# Substitutions in a minibinder against a Protofrankia tetracyclin repressor-like protein

The target was the tetracyclin repressor-like C-terminal domain-containing protein from Protofrankia.

Target sequence: MQHFGSKEALFQAASAIDFDLAGCLPGPPDELGGRVLSYLLQQLDKQPDAMLATLRSMLTHEQAAEAVRYAFLDDGAVKIAGALDGDEAALRSGLICTLLVGLIVTRHLLKIDEVEQASPERLIALLEPCLLPLLRGDNTPAAVGSG

Starting binder sequence: GISAMSFLFATAAIADGLPESDKYAEGLAEYTADFLEKQGHPELAKKFRERFDKAEKGKFEKLAKLVLDPEFAPVLSKNPAIRYLRSVAEDALN

Predicted structure:
Amino acid sequence: MQHFGSKEALFQAASAIDFDLAGCLPGPPDELGGRVLSYLLQQLDKQPDAMLATLRSMLTHEQAAEAVRYAFLDDGAVKIAGALDGDEAALRSGLICTLLVGLIVTRHLLKIDEVEQASPERLIALLEPCLLPLLRGDNTPAAVGSG
Amino acid sequence: GISAMSFLFATAAIADGLPESDKYAEGLAEYTADFLEKQGHPELAKKFRERFDKAEKGKFEKLAKLVLDPEFAPVLSKNPAIRYLRSVAEDALN
């Protein structure tokens, strides 16, 4: 048929892993967290093994840990930071990634029952509000004082 | 080309022993050649691509030998994701 699903053809035409957060960046800023969460959960449901292999390797191999810092946390955080306004965008982006990595670890490596069994939609509904303060960056102008 | 995250995930999949390592080889090679070009070495990038394209089978084995080749190493060592691939290549060829 059309889309006959030949793994060899798809395999050769794309890297077998086509992960790129850039597609999440356009759109309403308050919905960025939901878009990133939805994309991440979709990729983990579709092809989890390579991401999980990465998380396992970074704990035991120095070059893997350096590569993760370079590619996953720094590259991903830099793209998210570029979509953020306000102070400390790089730090806020890194903290968003902290939540994303924690979700992967609890859901797919530790397989904590309640987290694993929750639907992606329910996870997004509970987590998206947690991300809004980091996305908006509208906390704490009072820390500057006059001084 | 593929993103640095896709490169990392593919490299880790090979290191973890997931099957079908050759399926990742083309994307990994493209990223590597693109990096050589972006670092101001288009002749190295062209040479890398030409040597990789001659492989009819065993594409990951060919990639592994290329990323370890001393001709490319001074530039490739500047990229942490490529350094990880080089480490995986050393393990795979030994």
């Amino acid at each position: 048929m059309q889309h006959f699903g030949s793994k060899e053809a798809l395999f050769q035409a794309a890297s077998a892993i086509d992960f790129d957060l850039a597609g999440c960046l356009p759109g309403p800023p308050d919905e960025l967290g939901g878009r990133v969460l939805s994309y991440l959960l979709q990729q983990l449901d579709k092809q989890p093994d390579a991401m999980l292999a990465t998380l396992r390797s970074m704990l035991t191999h120095e070059q893997a840990a350096e590569a993760v810092r370079y590619a996953f946390l720094d590259d991903g955080a830099v793209k998210i930071a570029g979509a953020l306004d306000g102070d400390e965008a790089a730090l806020r982006s890194g903290l968003i990634c902290t939540l994303l990595v924690g979700l992967i670890v609890t859901r797919h490596l530790l397989k904590i029952d309640e987290v694993e069994q929750a639907s992606p939609e329910r996870l997004i509904a509970l987590l998206e509000p947690c991300l809004l303060p980091l996305l908006r960056g509208d906390n704490t102008p009072a820390a500057v004082g006059s001084g | 080309g593929i993103s640095a995250m896709s490169f990392l995930f593919a490299t880790a999949a090979i290191a973890d022993g997931l099957p079908e390592s050759d399926k990742y080889a083309e994307g990994l090679a493209e990223y590597t050649a693109d990096f050589l070009e972006k670092q101001g070495h288009p002749e190295l990038a062209k040479k890398f691509r030409e040597r990789f394209d001659k492989a009819e089978k065993g594409k990951f084995e060919k990639l592994a030998k290329l990323v370890l080749d001393p001709e490319f190493a001074p530039v490739l060592s500047k990229n942490p994701a490529i350094r990880y691939l080089r480490s995986v290549a050393e393990d795979a060829l030994n």

All structures and binding effects described here were inferred by computation, not observed in experiments.

## Trial 1: Ala13→Arg/Glu26→Thr/Tyr84→His

Ala13→Arg/Glu26→Thr/Tyr84→His had a large negative predicted effect relative to the starting design, which remained the baseline. Arg13 still lay against target Ala50, His84 kept the tyrosine's contacts with target Gln63, Ala64 and Ala67, and Thr26 only grazed the target. However, the binder shifted, and its Leu18 left target Asp49. The contacts did not reveal which substitution was responsible.

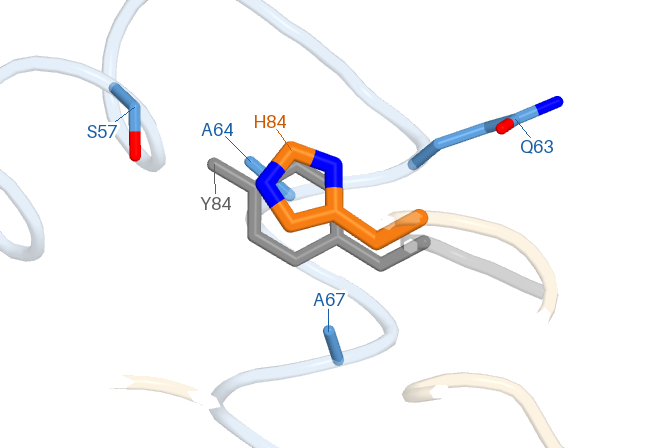
Tyr84→His beside target Gln63, Ala64 and Ala67, with the old side chain gray, the new one orange and target residues blue. Each close-up shows one of several predicted models, with close polar atoms joined by dashes; the discussion ignores those that don't recur across predictions.

## Trial 2: Phe9→Ser/Tyr24→Ile/Pro80→Val

With Phe9→Ser/Tyr24→Ile/Pro80→Val, the design was expected to be a much weaker binder. Phe9, in helix 1, had covered target Ile17, Phe19, Ala50, Met51 and Thr54, a largely nonpolar patch that serine scarcely reached. Ile24 lost the tyrosine's contacts with target Ala16 and Ile17, Val80 added target Ala67, and the binder moved. Lost hydrophobic packing was the likely cause.

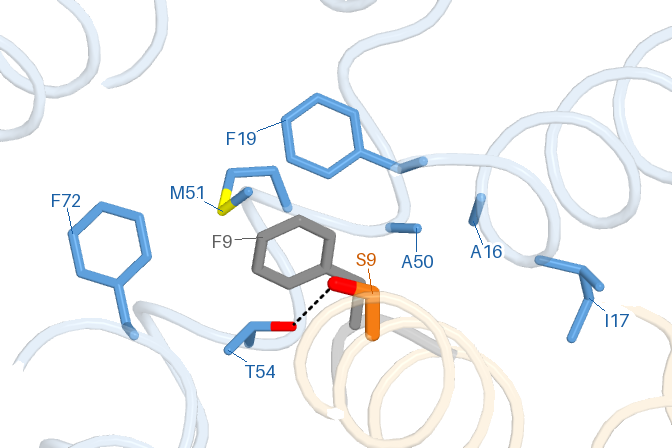
Phe9→Ser among target Ile17, Phe19, Ala50, Met51 and Thr54.

## Trial 3: Ser3→Phe/Ser6→Phe

The predicted effect of Ser3→Phe/Ser6→Phe was strongly negative. Both serines, near the binder's N-terminus, had hydrogen-bonded to the backbone of target Phe19, which a phenyl ring cannot do. The binder settled in a different position, with Phe3 against target Leu10 and Ala14, and Phe6 against target Ala13, Ala14 and Ile17. The new packing apparently did not compensate for those bonds.

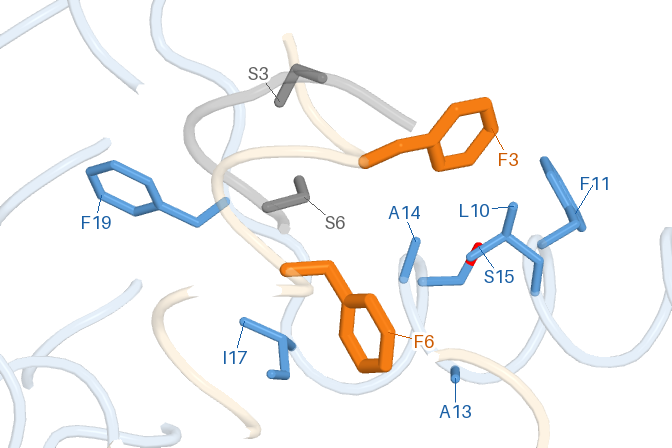
Ser3→Phe/Ser6→Phe with target Leu10, Ala13, Ala14, Ile17 and Phe19.

## Trial 4: Met5→Phe/Ala12→Ser/Ala81→Leu

Met5→Phe/Ala12→Ser/Ala81→Leu had a positive predicted effect, and all three substitutions entered the baseline. Phe5 retained the methionine's contacts with target Phe19, Ala71, Phe72 and Asp75 and also reached Gly76, while the binder backbone at positions 4 and 5 hydrogen-bonded to target Asp75. Ser12 kept the alanine's packing and added a hydrogen bond to target Thr54. In helix 6, Leu81 touched target Ala67 as well as Tyr70. Any of these gains could have contributed.

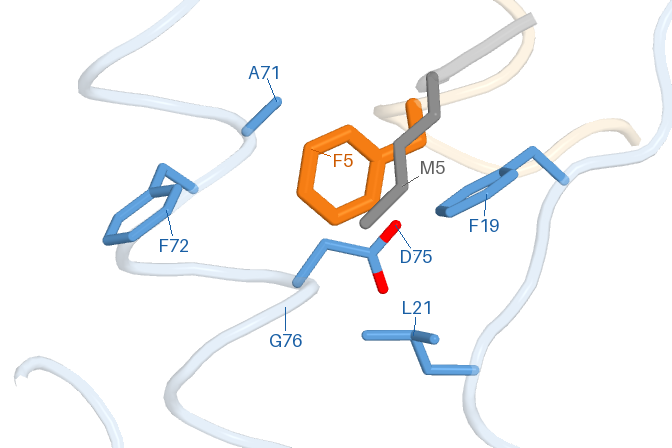
Met5→Phe among target Phe19, Ala71, Phe72, Asp75 and Gly76.

## Trial 5: Glu20→Asp/Leu81→Met

Glu20→Asp/Leu81→Met left predicted binding about the same and was not retained. Met81 covered target Ala67 and Tyr70, as leucine had, and extended to Ala71, suggesting that either nonpolar side chain suited the site. In the loop after helix 1, Asp20 lost only a marginal contact with target Phe11.

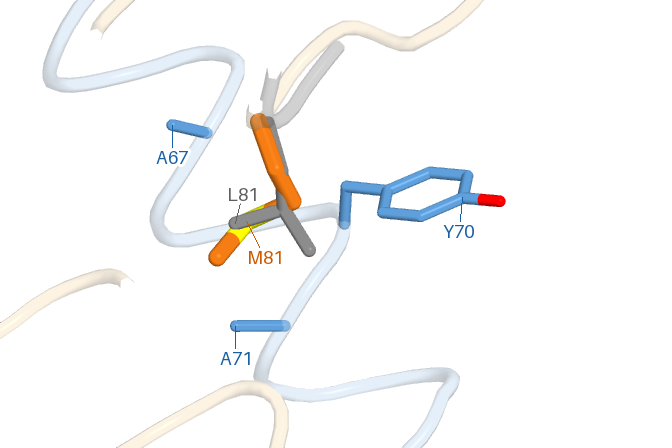
Leu81→Met against target Ala67, Tyr70 and Ala71.

## Trial 6: Ser6→Val/Lys23→Arg

For Ser6→Val/Lys23→Arg, the predicted effect was neutral, and the baseline stood. Val6 replaced the serine's hydrogen bonds to the backbone of target Ile17 and Phe19 with packing against both residues. Arg23 lost the lysine's bond to the backbone of target Phe11. A compact nonpolar side chain therefore seemed able to stand in for serine at position 6.

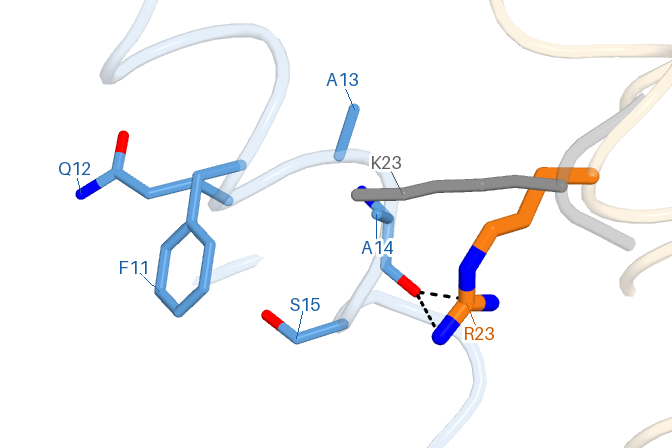
Lys23→Arg near target Phe11 and Ala14.

## Trial 7: Phe5→Met/Glu20→Asp/Tyr24→Gln/Arg83→Lys

Phe5→Met/Glu20→Asp/Tyr24→Gln/Arg83→Lys made little predicted difference and was set aside. Met5 lost target Phe72 and Gly76 but held Phe19, Ala71 and Asp75. Gln24 still touched target Ile17, Lys83 preserved the salt bridge to target Glu66, and Asp20 had no lasting contact. This suggested that the ring at position 5 was not the sole source of the gain in trial 4.

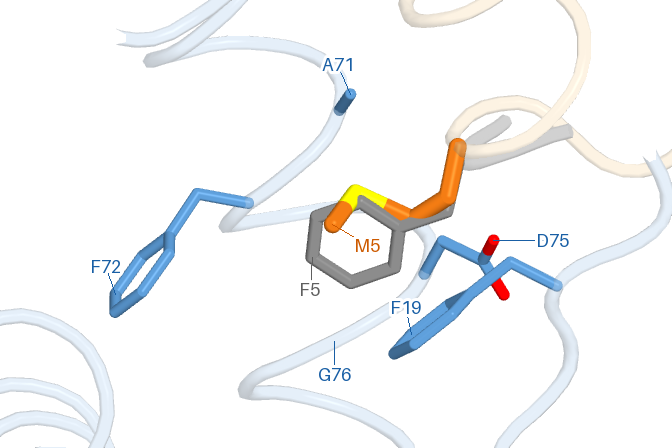
Phe5→Met with target Phe19, Ala71, Phe72, Asp75 and Gly76.

## Trial 8: Ser6→Phe/Leu18→Phe/Glu20→Pro/Leu81→Ile

The Ser6→Phe/Leu18→Phe/Glu20→Pro/Leu81→Ile variant was expected to be a far weaker binder. Phe18 and Ile81 kept their predecessors' contacts, and Pro20 lost only a faint one. Phe6, however, gave up the bonds to the backbone of target Ile17 and Phe19, and binder Ser3 lost its bond to that stretch too. Since valine had been tolerated, bulk at position 6 plausibly disturbed the neighboring contacts.

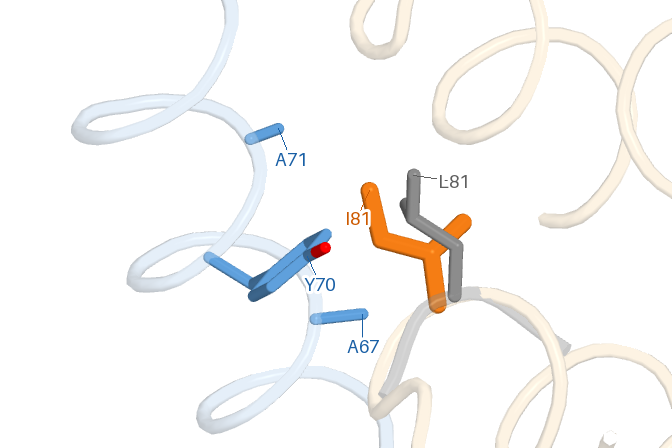
Leu81→Ile against target Ala67, Tyr70 and Ala71.

## Trial 9: Phe9→Ile/Tyr84→Leu

Phe9→Ile/Tyr84→Leu produced a negative predicted effect. Ile9 kept most of the phenylalanine's partners but no longer reached target Thr54, while Leu84 still met target Gln63, Ala64 and Ala67. Both substitutions replaced a ring with a smaller aliphatic group, so hydrophobicity alone appeared insufficient at one or both sites.

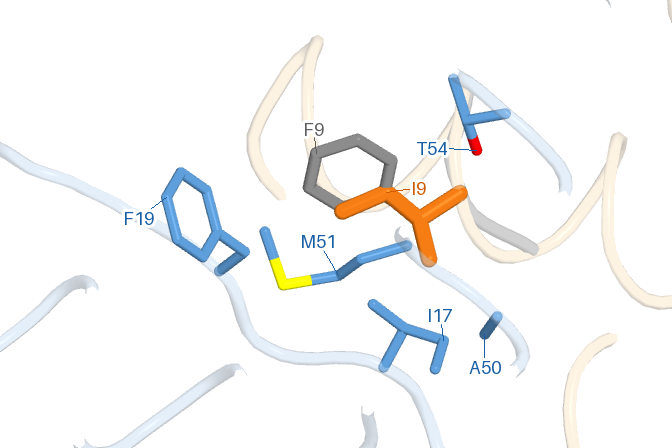
Phe9→Ile among target Ile17, Phe19, Ala50, Met51 and Thr54.

## Trial 10: Ser3→Thr/Phe5→Trp

After Ser3→Thr/Phe5→Trp, the design was expected to bind about as well as the baseline, which was kept. Thr3, also bearing a hydroxyl, preserved the bond to the backbone of target Phe19 and touched Asp20. Trp5 occupied much the same site as phenylalanine but lost target Asp75. The site seemed to accept a larger ring without rewarding it.

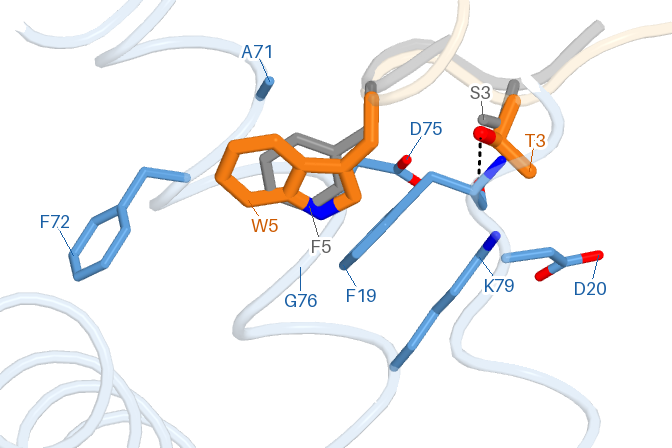
Ser3→Thr/Phe5→Trp with target Phe19, Asp20, Ala71, Phe72 and Asp75.

## Trial 11: Ser3→Lys/Ser6→Lys/Tyr24→Ala

Ser3→Lys/Ser6→Lys/Tyr24→Ala was expected to give a weaker binder. Neither lysine reproduced the serines' bonds to the target backbone: Lys3 merely brushed target Asp75, and Lys6 rested on target Ile17. Ala24 retained little of the tyrosine's contact with that isoleucine. Long cationic side chains seemed poorly suited here despite the nearby target aspartates, although the truncation at position 24 may also have mattered.

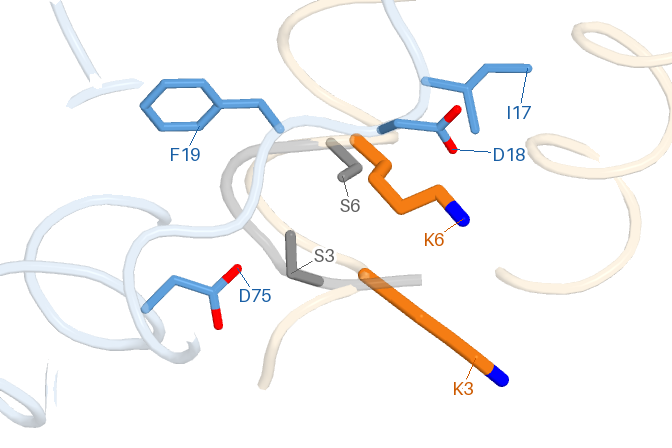
Ser3→Lys/Ser6→Lys near target Ile17, Asp18, Phe19 and Asp75.

## Trial 12: Leu18→Gln/Tyr84→Phe

Leu18→Gln/Tyr84→Phe had no appreciable predicted effect and was not adopted. Gln18 exchanged packing against target Asp49 for a hydrogen bond to its backbone. Phe84 maintained the contacts with target Gln63, Ala64 and Ala67, implying that the tyrosine hydroxyl was dispensable.

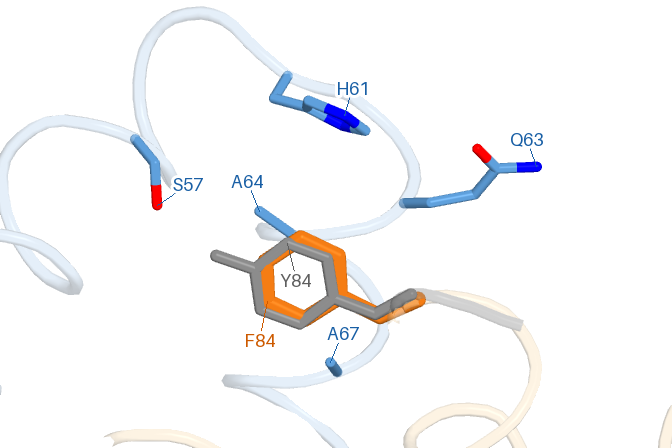
Tyr84→Phe beside target His61, Gln63, Ala64 and Ala67.

## Trial 13: Phe5→Asn/Ala10→Leu/Pro19→Glu/Lys23→Glu

The predicted effect of Phe5→Asn/Ala10→Leu/Pro19→Glu/Lys23→Glu was negative. Asn5 hydrogen-bonded to target Asp75 but lost Phe19, Ala71, Phe72 and Gly76. Leu10 made fuller contact with target Ile17, whereas Glu19 left target Leu10 and Glu23 lost the bond to target Phe11. Vacating the nonpolar site at position 5 was a likely contributor, since methionine and tryptophan had both occupied it in neutral trials.

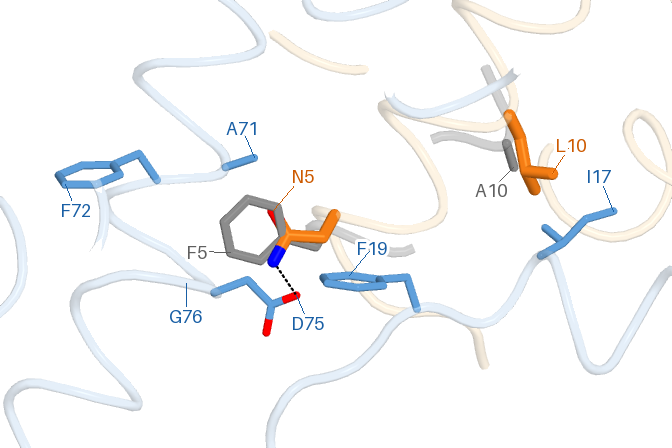
Phe5→Asn/Ala10→Leu with target Ile17, Phe19, Ala71, Phe72 and Asp75.

## Trial 14: Leu8→Met/Phe9→Arg/Pro19→Leu

With Leu8→Met/Phe9→Arg/Pro19→Leu, a weaker binder was expected. Met8 kept target Thr54, Ala67 and Val68 and added Ala71, while Leu19 lost the proline's contact with target Leu10. Arg9 bonded to the backbone of target Ile17 but no longer touched Thr54. Placing its charged side chain against target Phe19, Ala50 and Met51 probably carried a desolvation cost.

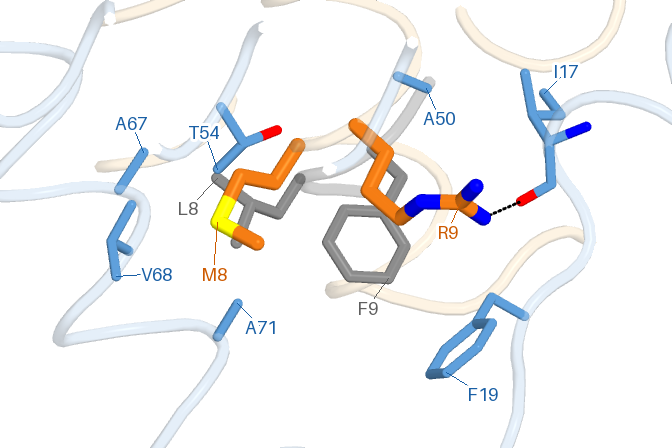
Leu8→Met/Phe9→Arg with target Ile17, Phe19, Ala50, Thr54 and Val68.

## Trial 15: Tyr24→Gln/Asn79→His

The Tyr24→Gln/Asn79→His design was expected to be a stronger binder and became the baseline. In the loop before helix 6, Asn79 had only skimmed target Tyr70, whereas histidine both packed against it and hydrogen-bonded to it. Position 24 switched from target Ile17 to Ala16. His79 seemed the likelier contributor, given that Gln24 had appeared in a neutral trial, but neither was tested alone.

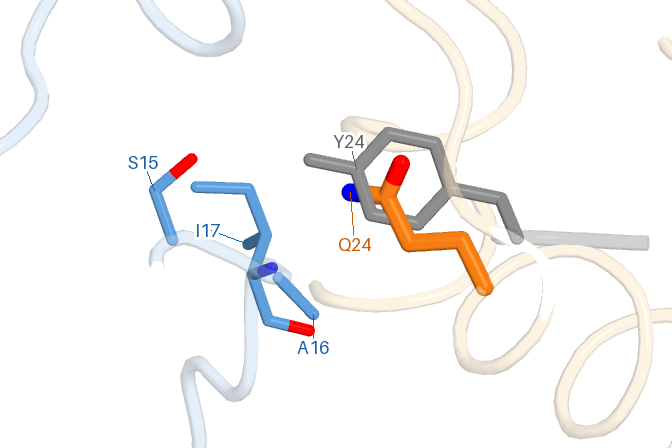
Tyr24→Gln beside target Ser15, Ala16 and Ile17.

## Trial 16: Ala15→Lys/Asp16→Glu/Glu20→Asp/Arg83→Lys

Ala15→Lys/Asp16→Glu/Glu20→Asp/Arg83→Lys had a positive predicted effect, and all four were carried forward. Binder Ala15 had made no stable contact, but the longer lysine hydrogen-bonded to target Ser57 and lay against His61. Glu16 stayed on target Ala53 without the aspartate's salt bridge to Arg56. Lys83 still paired with target Glu66, and binder Asp20 hardly engaged. As those two had appeared in a neutral trial, the reach of Lys15 was a plausible, unproven explanation.

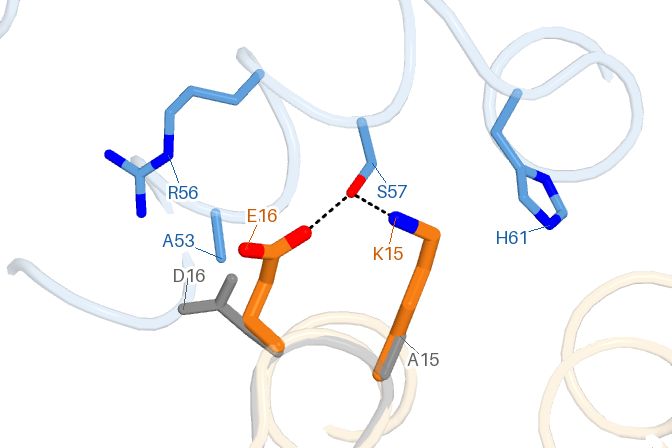
Ala15→Lys/Asp16→Glu with target Ala53, Arg56, Ser57 and His61.

## Trial 17: Ala4→Gln/Phe5→Met/Glu16→Leu/His79→Leu

For Ala4→Gln/Phe5→Met/Glu16→Leu/His79→Leu, the predicted effect was strongly negative. Binder positions 3, 4 and 5 all lost their hydrogen bonds to target Asp75, and Gln4 made only glancing contacts where alanine had packed. Met5 retained just target Phe19 and Ala71, Leu79 disengaged from target Tyr70, and Leu16 stayed on target Ala53. Methionine had been tolerated earlier, so Gln4, Leu79 or the combination was more likely responsible.

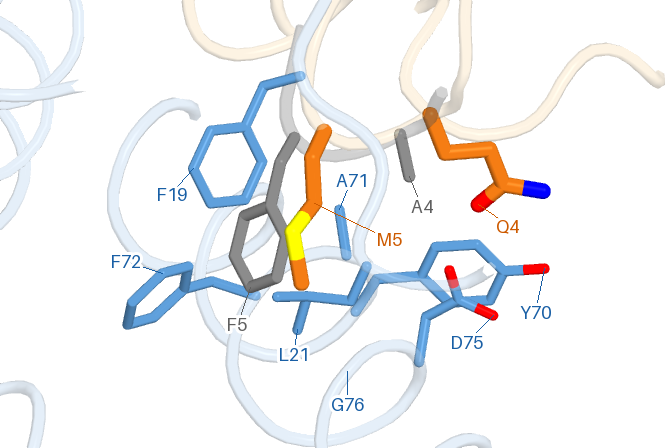
Ala4→Gln/Phe5→Met with target Phe19, Tyr70, Ala71, Phe72 and Asp75.

## The final design and what the predictions favored

The design from trial 16 was the best overall. It had a confidently modelled interface and was expected to be a much stronger binder than the start. It carried Met5→Phe/Ala12→Ser/Ala15→Lys/Asp16→Glu/Glu20→Asp/Tyr24→Gln/Asn79→His/Ala81→Leu/Arg83→Lys.

Final binder sequence: GISAFSFLFATSAIKEGLPDSDKQAEGLAEYTADFLEKQGHPELAKKFRERFDKAEKGKFEKLAKLVLDPEFAPVLSKHPLIKYLRSVAEDALN

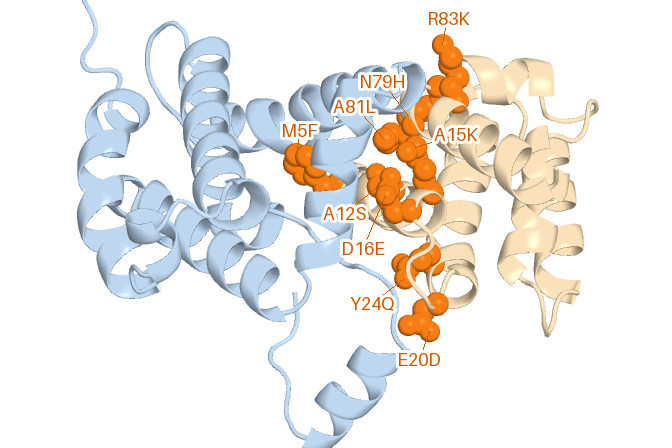
The final complex, with the target pale blue, the binder pale orange and side chains differing from the start as orange spheres.

Because substitutions were always combined, preferences at single positions remained inferences. The predictions favored a nonpolar face on binder helix 1: Phe9 against target Phe19, Ala50, Met51 and Thr54, Leu8 against target Ala67 and Val68, and an aromatic residue or methionine at position 5 against target Phe19 and Ala71. Around this face they favored small residues: serine or threonine at 3, alanine at 4, serine or valine at 6, and serine at 12. Lys15 extended the interface to target Ser57 and His61.

In and near helix 6, the predictions favored His79 and leucine or methionine at 81 against target Tyr70, a positive charge at 83 opposite target Glu66, and tyrosine or phenylalanine at 84. They argued against replacing Phe9, putting a short polar residue at 5, placing bulky or long side chains at 3, 4 or 6, and losing the bonds to target Asp75 together with the His79 contact.